# Tuning a nanobody against a phage head closure protein

The target is a phage head closure protein from Eubacteriales.

Target sequence: MDDEIILIAVKTGTDDIGNPVVVEKTERAVICKVQSVDRQEFFKAGQVGMNPKYRFDTDKVNYNGEELVKYKDKVYGIYRTYERTDSDTIELYAEEKAGVTYVEQDD

Starting nanobody, numbered sequentially along the chain: QVQLVESGGGLVQPGGSLRLSCAASRSISSIFRMGWYRQAPGKERESVASHGNRGVIFYADSVKGRFTISRDNAKNTVYLQMNSLKPEDTAVYYCTTWEHNKPPQSWGQGTQVTVSS

Modelled complex:
């Protein structure tokens, strides 16, 4: 099934007091096939406390090392990838966390 | 496969601080994501914090605002600064790595953190 995801890249810096802050955020919409993670992936990732939810299959040229992906208004962390050797496809493995948190100041 | 050695655990009173270190056997600058998980007796493993090679940081809600993860690529080490420790933070803490084209496989031997009065 073809669907749309938003790949999110951030750059971090420091504020005037030295606290880490997001200084740049870019978002790119790309077309993908949405897959559920298979049983082996779910089991192995769960052994280190991860909660894998989706695998997104997209063209290799669409992926620039982004660590976050938004799908249906929820942000997921990309925790690993797999570049297929027999096609132009890269698989992006995304985890769900309760109250997804990425680099931001709480203040 | 990368070897990871955790250190810095110990016994501390509630409200205290500890800094955990995870030293890697090779360069960490290309490792996609490194982080910490913990396991208390009788409980499931819990992801605590992770730091991506492009600067994205995740924290569990239970530690957000109290714990800070950082990377030192020159020393091939990831740190977890734990402040305002609570008895609920008592666990064995493990360092993990995630690399492209590999399942999550690498973790260390763990370091015990005990928070009690």
């Amino acid at each position: 099934m073809d669907d749309e995801i938003i790949l999110i890249a951030v750059k971090t810096g420091t504020d005037d007091i030295g606290n880490p802050v997001v200084v740049e955020k870019t978002e790119r919409a790309v077309i993908c096939k949405v897959q559920s993670v298979d049983r082996q992936e779910f089991f192995k990732a769960g052994q280190v406390g991860m909660n894998p939810k989706y695998r997104f299959d997209t063209d290799k040229v669409n992926y620039n090392g982004e660590e976050l992906v938004k799908y249906k208004d929820k942000v997921y962390g990309i925790y690993r990838t797999y570049e297929r050797t027999d096609s132009d496809t890269i698989e992006l493995y995304a985890e769900e966390k309760a109250g997804v948190t990425y680099v931001e100041q709480d203040d | 496969q990368v070897q990871l050695v955790e250190s810095g655990g110990g016994l501390v009173q509630p409200g205290g601080s500890l800094r955990l270190s995870c030293a890697a056997s090779r360069s960490i600058s290309s490792i996609f994501r490194m982080g910490w998980y913990r396991q208390a007796p009788g409980k499931e493993r819990e992801s605590v914090a992770s730091h991506g090679n492009r600067g994205v940081i995740f924290y569990a809600d239970s530690v957000k605002g109290r714990f800070t993860i950082s990377r030192d690529n020159a020393k091939n080490t990831v740190y977890l600064q734990m402040n305002s420790l609570k008895p609920e933070d008592t666990a064995v803490y493990y360092c993990t790595t995630w690399e492209h084209n590999k399942p999550p496989q690498s973790w260390g031997q763990g370091t015990q953190v005990t928070v009690s009065s």

Nothing here has been made or tested; every structure and binding effect is a computed prediction.

## 1. Which ranks higher in predicted binding, proline 104 to tyrosine or the starting design?

Neither; they look equivalent. Pro104, in the binder's CDR3 loop, rests against the target's Ala45, while tyrosine finds no steady partner. Backbone hydrogen bonds form elsewhere, perhaps offsetting the lost packing. The starting design remains the running best.

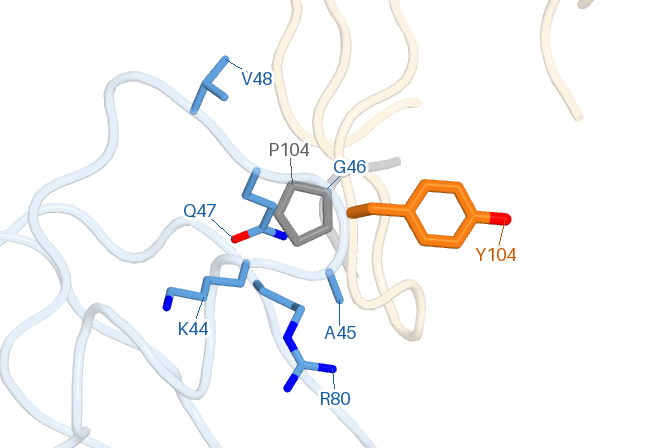
Proline 104 to tyrosine near target Lys44 and Ala45, with the old side chain gray, the new one orange and target residues blue. Dashes in these pictures mark polar contacts in a single prediction; the discussion ignores those that don't recur across predictions.

## 2. Would phenylalanine 32 to tyrosine, with proline 103 to lysine, outcompete the running best?

No, it is predicted to lose by a wide margin. Phe32 in CDR1 nestles against the target's Glu67, Ile78, Tyr79 and Arg80, whereas Pro103 in CDR3 only grazes Lys44 and Arg80. The variant has no reliable placement. An added hydroxyl could crowd the first site, or lysine could be repelled at the second.

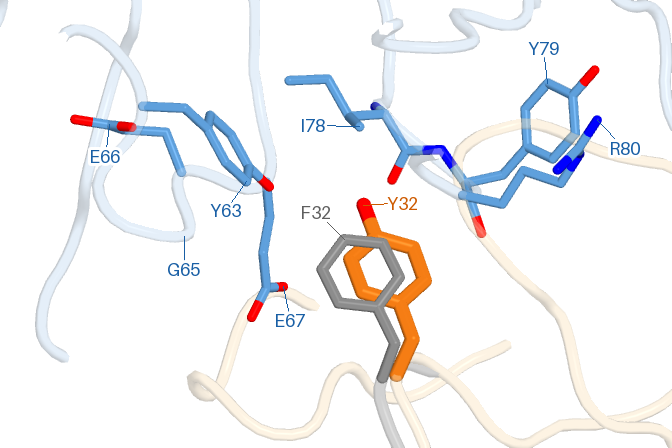
Phenylalanine 32 to tyrosine near target Glu67, Ile78, Tyr79 and Arg80, with the variant laid onto the earlier pose.

## 3. Does glycine 52 to leucine cost predicted affinity?

Yes, it does. Gly52 in CDR2 brushes the target's Glu67, and with leucine the binding geometry becomes uncertain. The loop may need glycine's small size or backbone freedom.

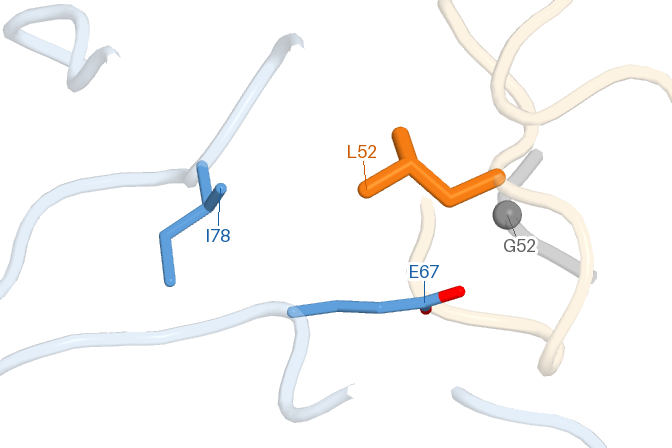
Glycine 52 to leucine near target Glu67 and Ile78.

## 4. How does valine 56 to histidine, with tyrosine 59 to asparagine, rank against the running best?

They come out about even in predicted binding, although the nanobody shifts position. His56 in CDR2 meets the target's Asp3 and Glu4, where valine met Glu67 and Leu68. Asn59 hydrogen-bonds to the target's Lys70 and Asp73, where tyrosine merely skimmed Thr101. Neither swap is kept.

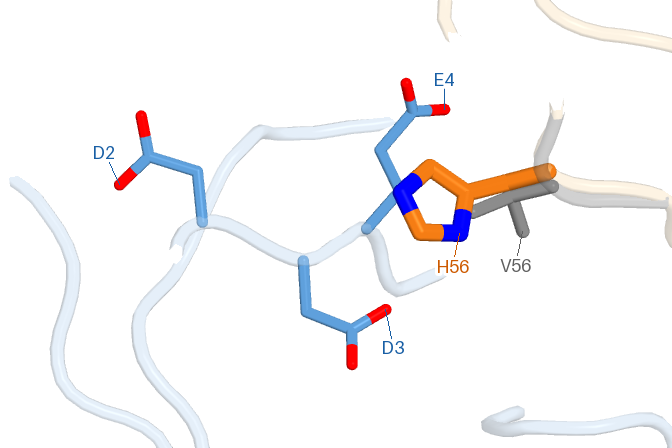
Valine 56 to histidine near target Asp2, Asp3 and Glu4, with the old binder laid onto the new pose.

## 5. Would threonine 96 to tryptophan outcompete the running best?

Yes, the prediction suggests it would. Thr96 in CDR3 touches the target's Val48, and tryptophan keeps that contact while reaching Met50. Its broad ring probably covers these greasy side chains better than a small, polar threonine can. This variant becomes the running best.

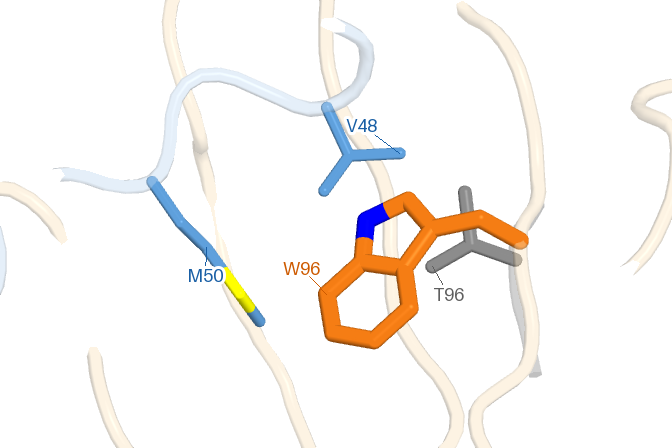
Threonine 96 to tryptophan beside target Val48 and Met50.

## 6. Does arginine 54 to asparagine give up predicted affinity?

No, it holds about steady. Arg54 in CDR2 hydrogen-bonds to the backbone of the target's Asn64, and the shorter asparagine bonds to that of Gly65 instead. Both pack against Glu67 and make a backbone hydrogen bond to it, so positive charge seems dispensable here. With no gain, arginine stays.

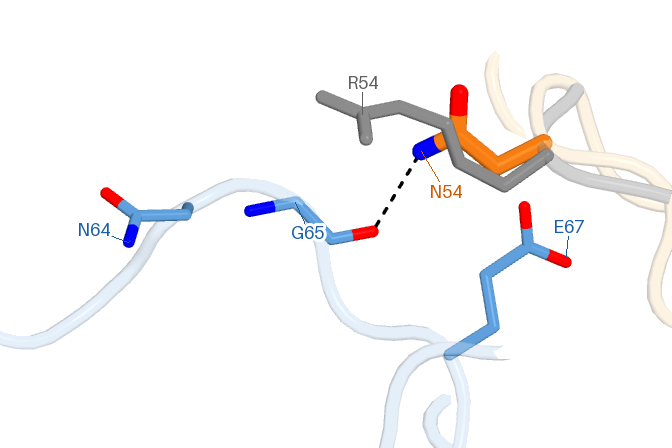
Arginine 54 to asparagine beside target Asn64, Gly65 and Glu67.

## 7. Which is predicted to bind better, the running best or phenylalanine 32 to leucine with phenylalanine 58 to tyrosine?

The running best is. Leucine removes the ring facing the target's Ile78 and Tyr79. Tyrosine adds a hydroxyl to CDR2's Phe58, which lies against the target's largely nonpolar Leu68, Gly77, Val100 and Tyr102. The variant finds no convincing fit, and either swap could be responsible.

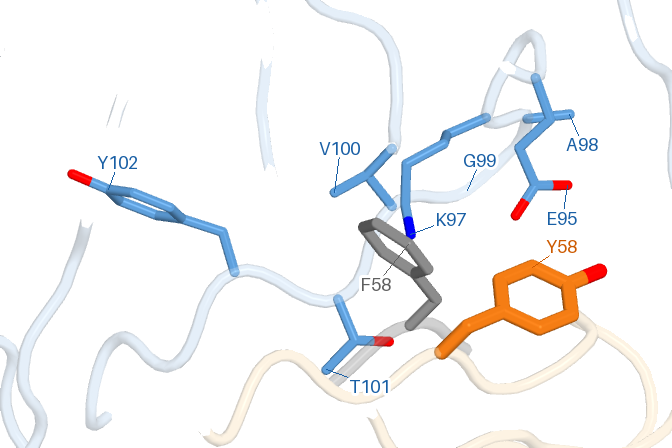
Phenylalanine 58 to tyrosine near target Lys97, Val100 and Tyr102.

## 8. Would arginine 54 to phenylalanine, with tyrosine 59 to valine, beat the running best?

Probably not; their predicted binding is evenly matched. Phe54 gives up the hydrogen bond to the target's Asn64 but leans on Gly65 and keeps its hold on Glu67. Val59 preserves the backbone bond that Tyr59 now makes with the target's Thr101, a link needing no particular side chain. The running best stands.

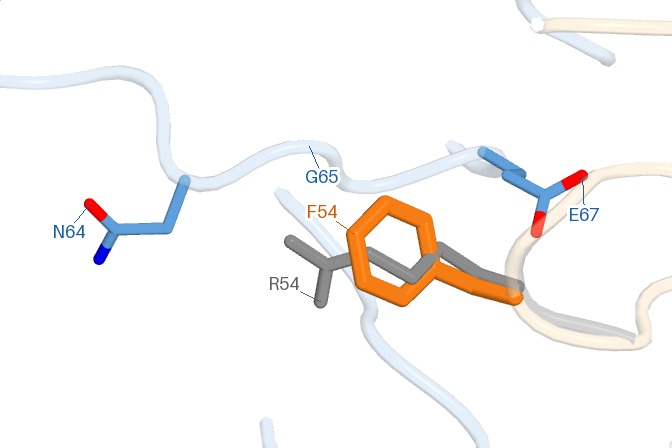
Arginine 54 to phenylalanine beside target Asn64, Gly65 and Glu67.

## 9. Does arginine 33 to alanine, with phenylalanine 58 to serine, lose predicted affinity?

Yes, affinity is expected to fall. Alanine erases the salt bridge between CDR1's Arg33 and the target's Glu67. Serine trades Phe58's broad packing for a hydrogen bond to the target's Lys97. That bond apparently cannot cover the losses, though their separate costs are unknown.

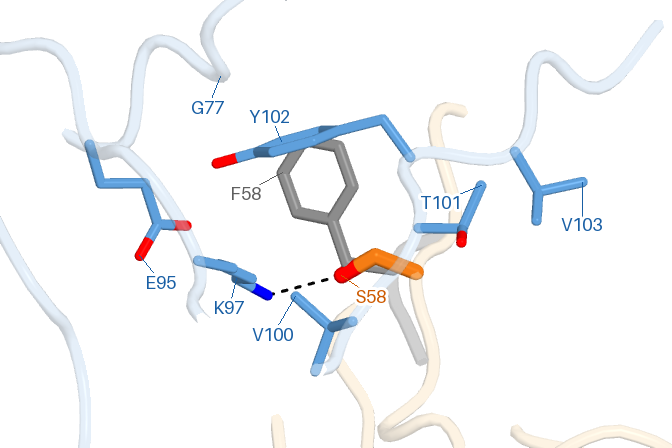
Phenylalanine 58 to serine near target Gly77, Lys97, Val100 and Tyr102.

## 10. Where does tryptophan 96 to arginine, with proline 104 to tryptophan, rank against the running best?

It ranks far lower in predicted binding, with no dependable pose. Arginine brings charge to the spot facing the target's oily Val48 and Met50, while tryptophan adds bulk where Pro104 now touches Lys44. Tyrosine was tolerated at 104, which points tentatively toward the arginine, but neither swap is isolated.

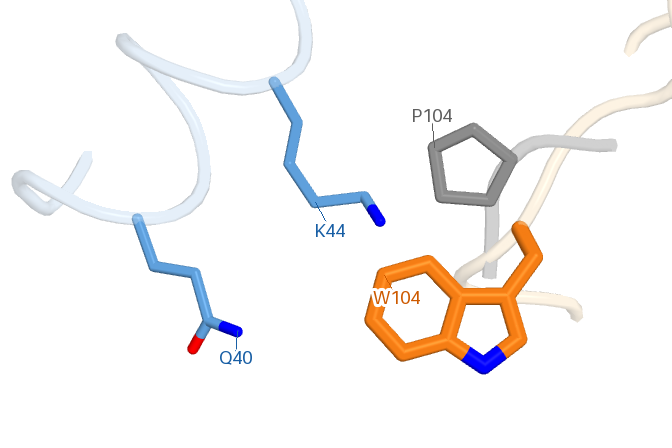
Proline 104 to tryptophan near target Gln40 and Lys44.

## 11. Could tryptophan 96 to threonine, with histidine 100 to asparagine, outcompete the running best?

Probably not; the two are predicted to be on a par. Thr96 keeps the target's Val48 but lets go of Met50, and Asn100 in CDR3 retains histidine's hydrogen bond to the target's Thr81. Given tryptophan's earlier gain, the contacts don't explain this tie. Trp96 and His100 stay.

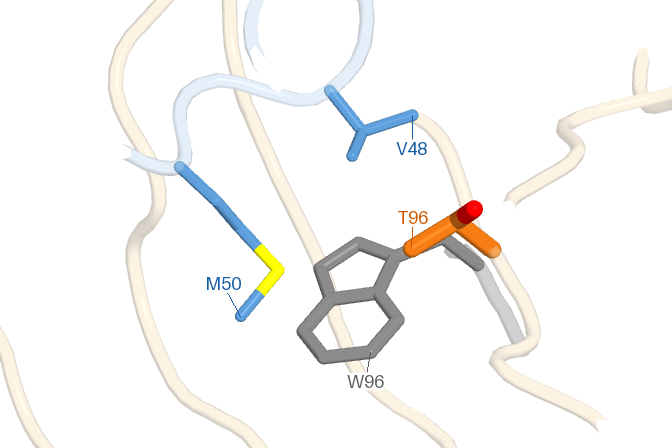
Tryptophan 96 to threonine beside target Val48 and Met50.

## 12. Does asparagine 53 to valine, with isoleucine 57 to proline, sacrifice predicted affinity?

No, it gains affinity in the prediction. Asn53 has only a glancing contact with the target's Glu67 in the running best, but Val53 makes a backbone hydrogen bond to it. Pro57 replaces isoleucine's backbone bond to the target's Val103 with packing against Tyr102. Both residues restrict backbone motion, so together they may steady CDR2. The pair joins the running best.

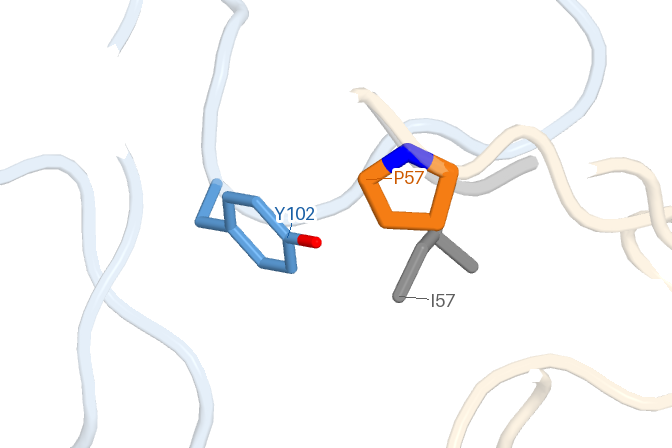
Isoleucine 57 to proline beside target Tyr102.

## 13. Which has the stronger predicted binding, phenylalanine 32 to glutamate or the running best?

The running best does, by a long way. Glutamate still touches the target's Arg80 and adds hydrogen bonds to Thr81, but abandons Glu67, Ile78 and Tyr79. The binder's Arg54 and Val56 also lose contacts with Glu67. Removing the ring and putting negative charge near that acidic residue likely disturbs the whole patch.

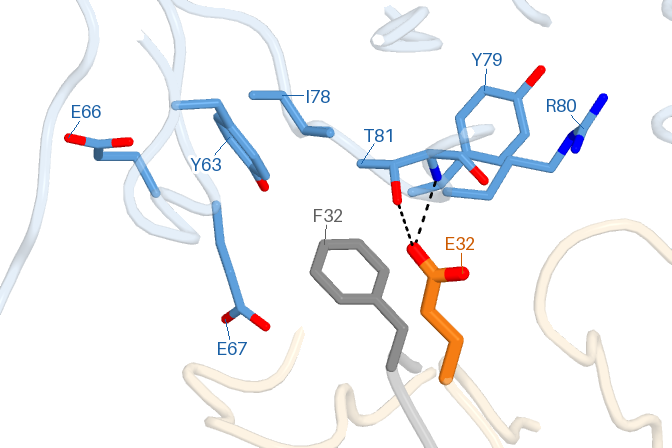
Phenylalanine 32 to glutamate near target Glu67, Ile78, Tyr79, Arg80 and Thr81.

## 14. Would phenylalanine 32 to valine, with arginine 33 to lysine, outcompete the running best?

No, it is expected to fall far behind, and its placement is unresolved. Valine offers much less surface than Phe32. Lysine keeps the charge but lacks the flat tip of Arg33, a residue that pairs with the target's Glu67 and now packs against Tyr79. Either change could undermine CDR1's grip.

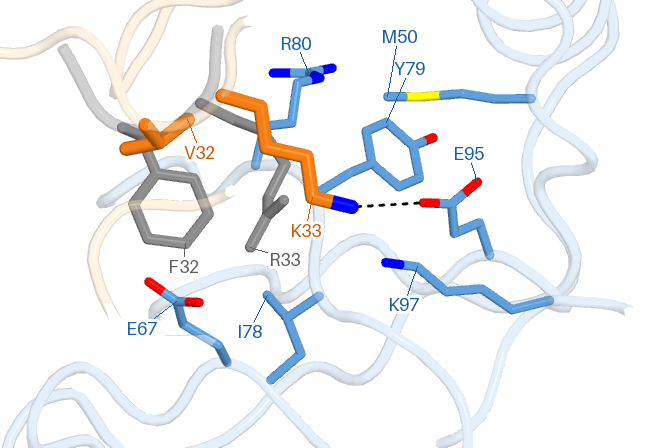
Arginine 33 to lysine and phenylalanine 32 to valine near target Glu67, Ile78, Tyr79 and Arg80.

## 15. Does tryptophan 96 to valine lower predicted affinity?

Yes, sharply, and no trustworthy pose emerges. Valine is hydrophobic, but probably too short to span the target's Val48 and Met50 as tryptophan does.

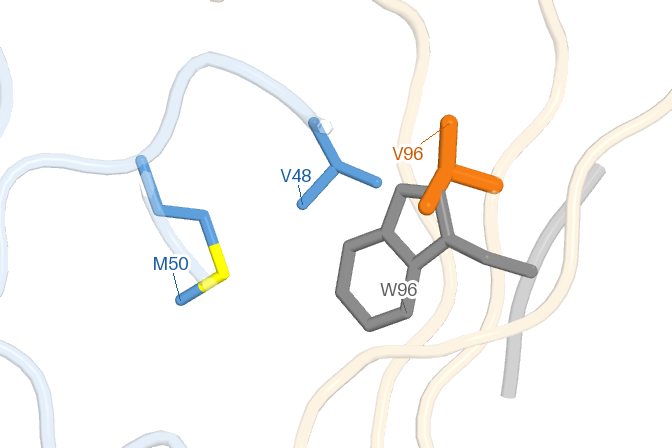
Tryptophan 96 to valine near target Val48 and Met50.

## 16. How does arginine 54 to valine compare with the running best?

Its predicted binding is far weaker. Valine keeps the contacts with the target's Glu67 and loses the bond to Asn64. Asparagine and phenylalanine lost that bond harmlessly, but both reached Gly65, which valine does not. Its short, branched shape may be at fault, or the revised CDR2 may be less forgiving.

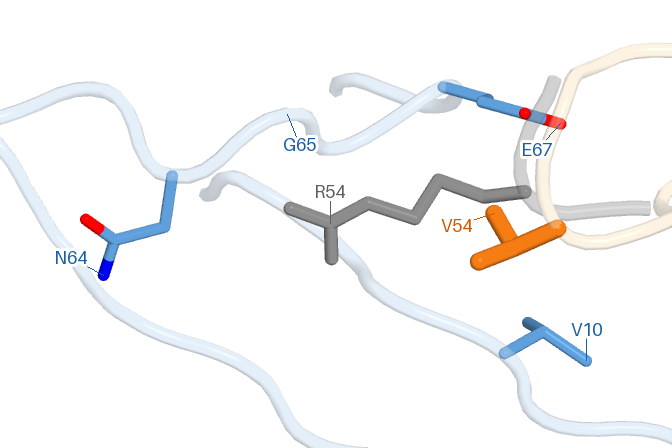
Arginine 54 to valine near target Asn64, Gly65 and Glu67.

## 17. Would valine 56 to tyrosine win out over the running best?

No, it is predicted to lose. Both side chains touch the target's Val10, Glu67 and Leu68, and the backbone bond to Glu67 survives. The contacts don't explain the drop, though the larger ring may fit less comfortably.

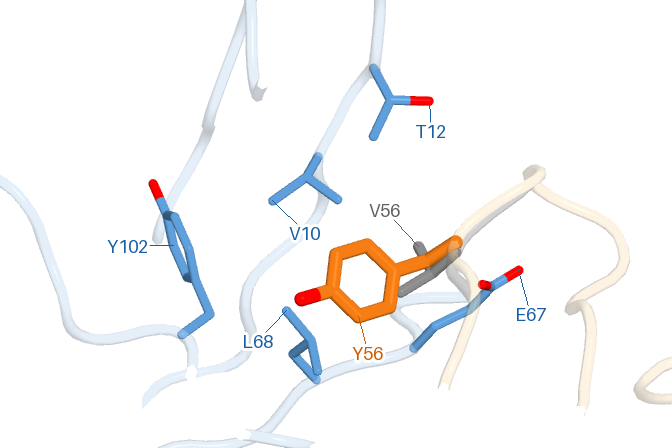
Valine 56 to tyrosine beside target Val10, Glu67 and Leu68.

## 18. Does tryptophan 96 to threonine, on its own, lose predicted affinity?

Yes, a great deal. Without the ring against the target's Val48 and Met50, the complex has no well-defined arrangement. This swap was tolerated alongside Asn100, before CDR2 changed, so its cost seems to depend on the rest of the binder.

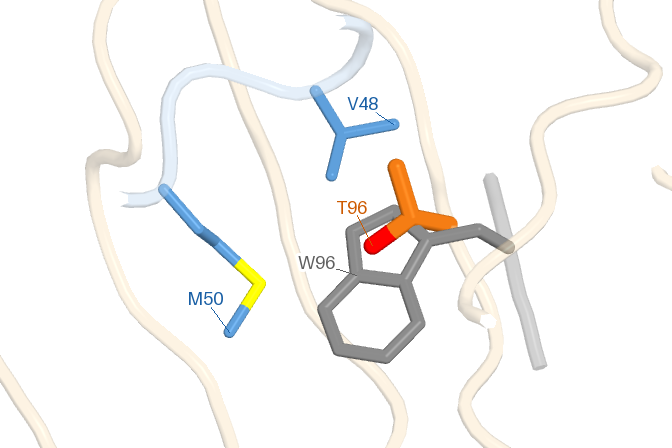
Tryptophan 96 to threonine near target Val48 and Met50.

## 19. Which is predicted to bind more strongly, tyrosine 59 to isoleucine or the running best?

The variant appears stronger. Isoleucine keeps the backbone bond that Tyr59 now makes with the target's Gly99 and adds packing against Pro20. The binder's Pro57 also gains contacts with the target's Thr12 and Pro20, although Phe58 slips off Leu68. A compact, nonpolar side chain may let CDR2 settle closer, and the swap is kept.

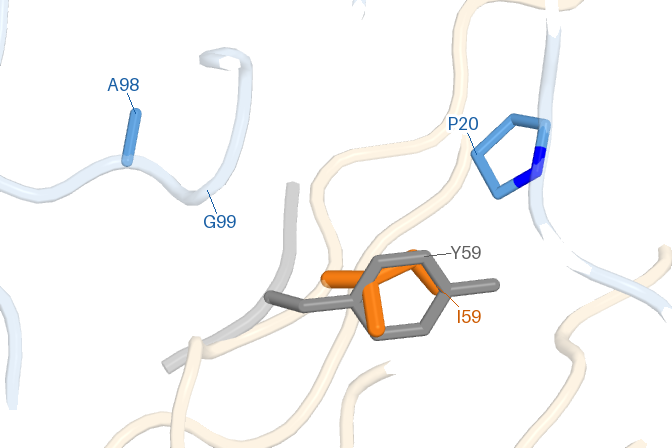
Tyrosine 59 to isoleucine beside target Pro20, Ala98 and Gly99.

## What this target wants

The best design overall carries Val53, Pro57, Ile59 and Trp96. It has a confidently modelled interface and is predicted to bind far better than the start.

Final sequence: QVQLVESGGGLVQPGGSLRLSCAASRSISSIFRMGWYRQAPGKERESVASHGVRGVPFIADSVKGRFTISRDNAKNTVYLQMNSLKPEDTAVYYCWTWEHNKPPQSWGQGTQVTVSS

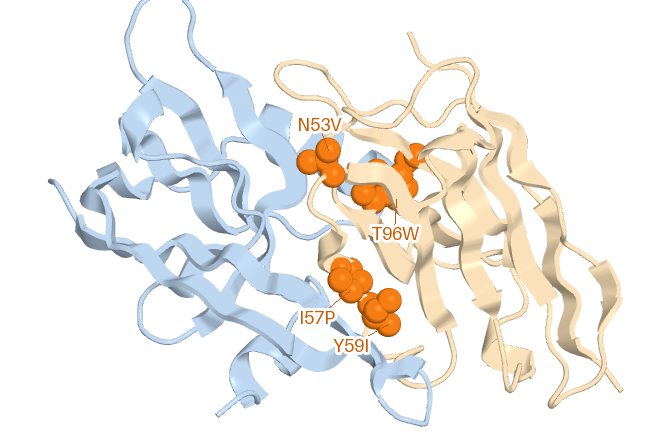
The final complex, with the target pale blue, the binder pale orange and side chains that differ from the start as orange spheres.

The predictions favor phenylalanine at binder position 32, against the target's Ile78 to Arg80, and tryptophan at 96, across Val48 and Met50. The target's Glu67 is a hub, taking a salt bridge from Arg33 and backbone hydrogen bonds from Val53, Arg54 and Val56. Arg33 and the nonpolar Phe58 look worth keeping, though each was only changed alongside another swap.

In CDR2, the favored pattern is glycine at 52, the Val53 and Pro57 pair, a compact valine at 56 and isoleucine at 59 facing the target's Pro20. In CDR3, Trp98 packs around the target's Ala45, Met50 and Tyr79, while His100 and Asn101 hydrogen-bond to Thr81, though only His100 was varied.

The predictions argue against negative charge at 32, small side chains at 96, leucine at 52, valine at 54 and tyrosine at 56. They also disfavor trading broad packing for new hydrogen bonds: both variants that did so at 32 or 58 fell behind.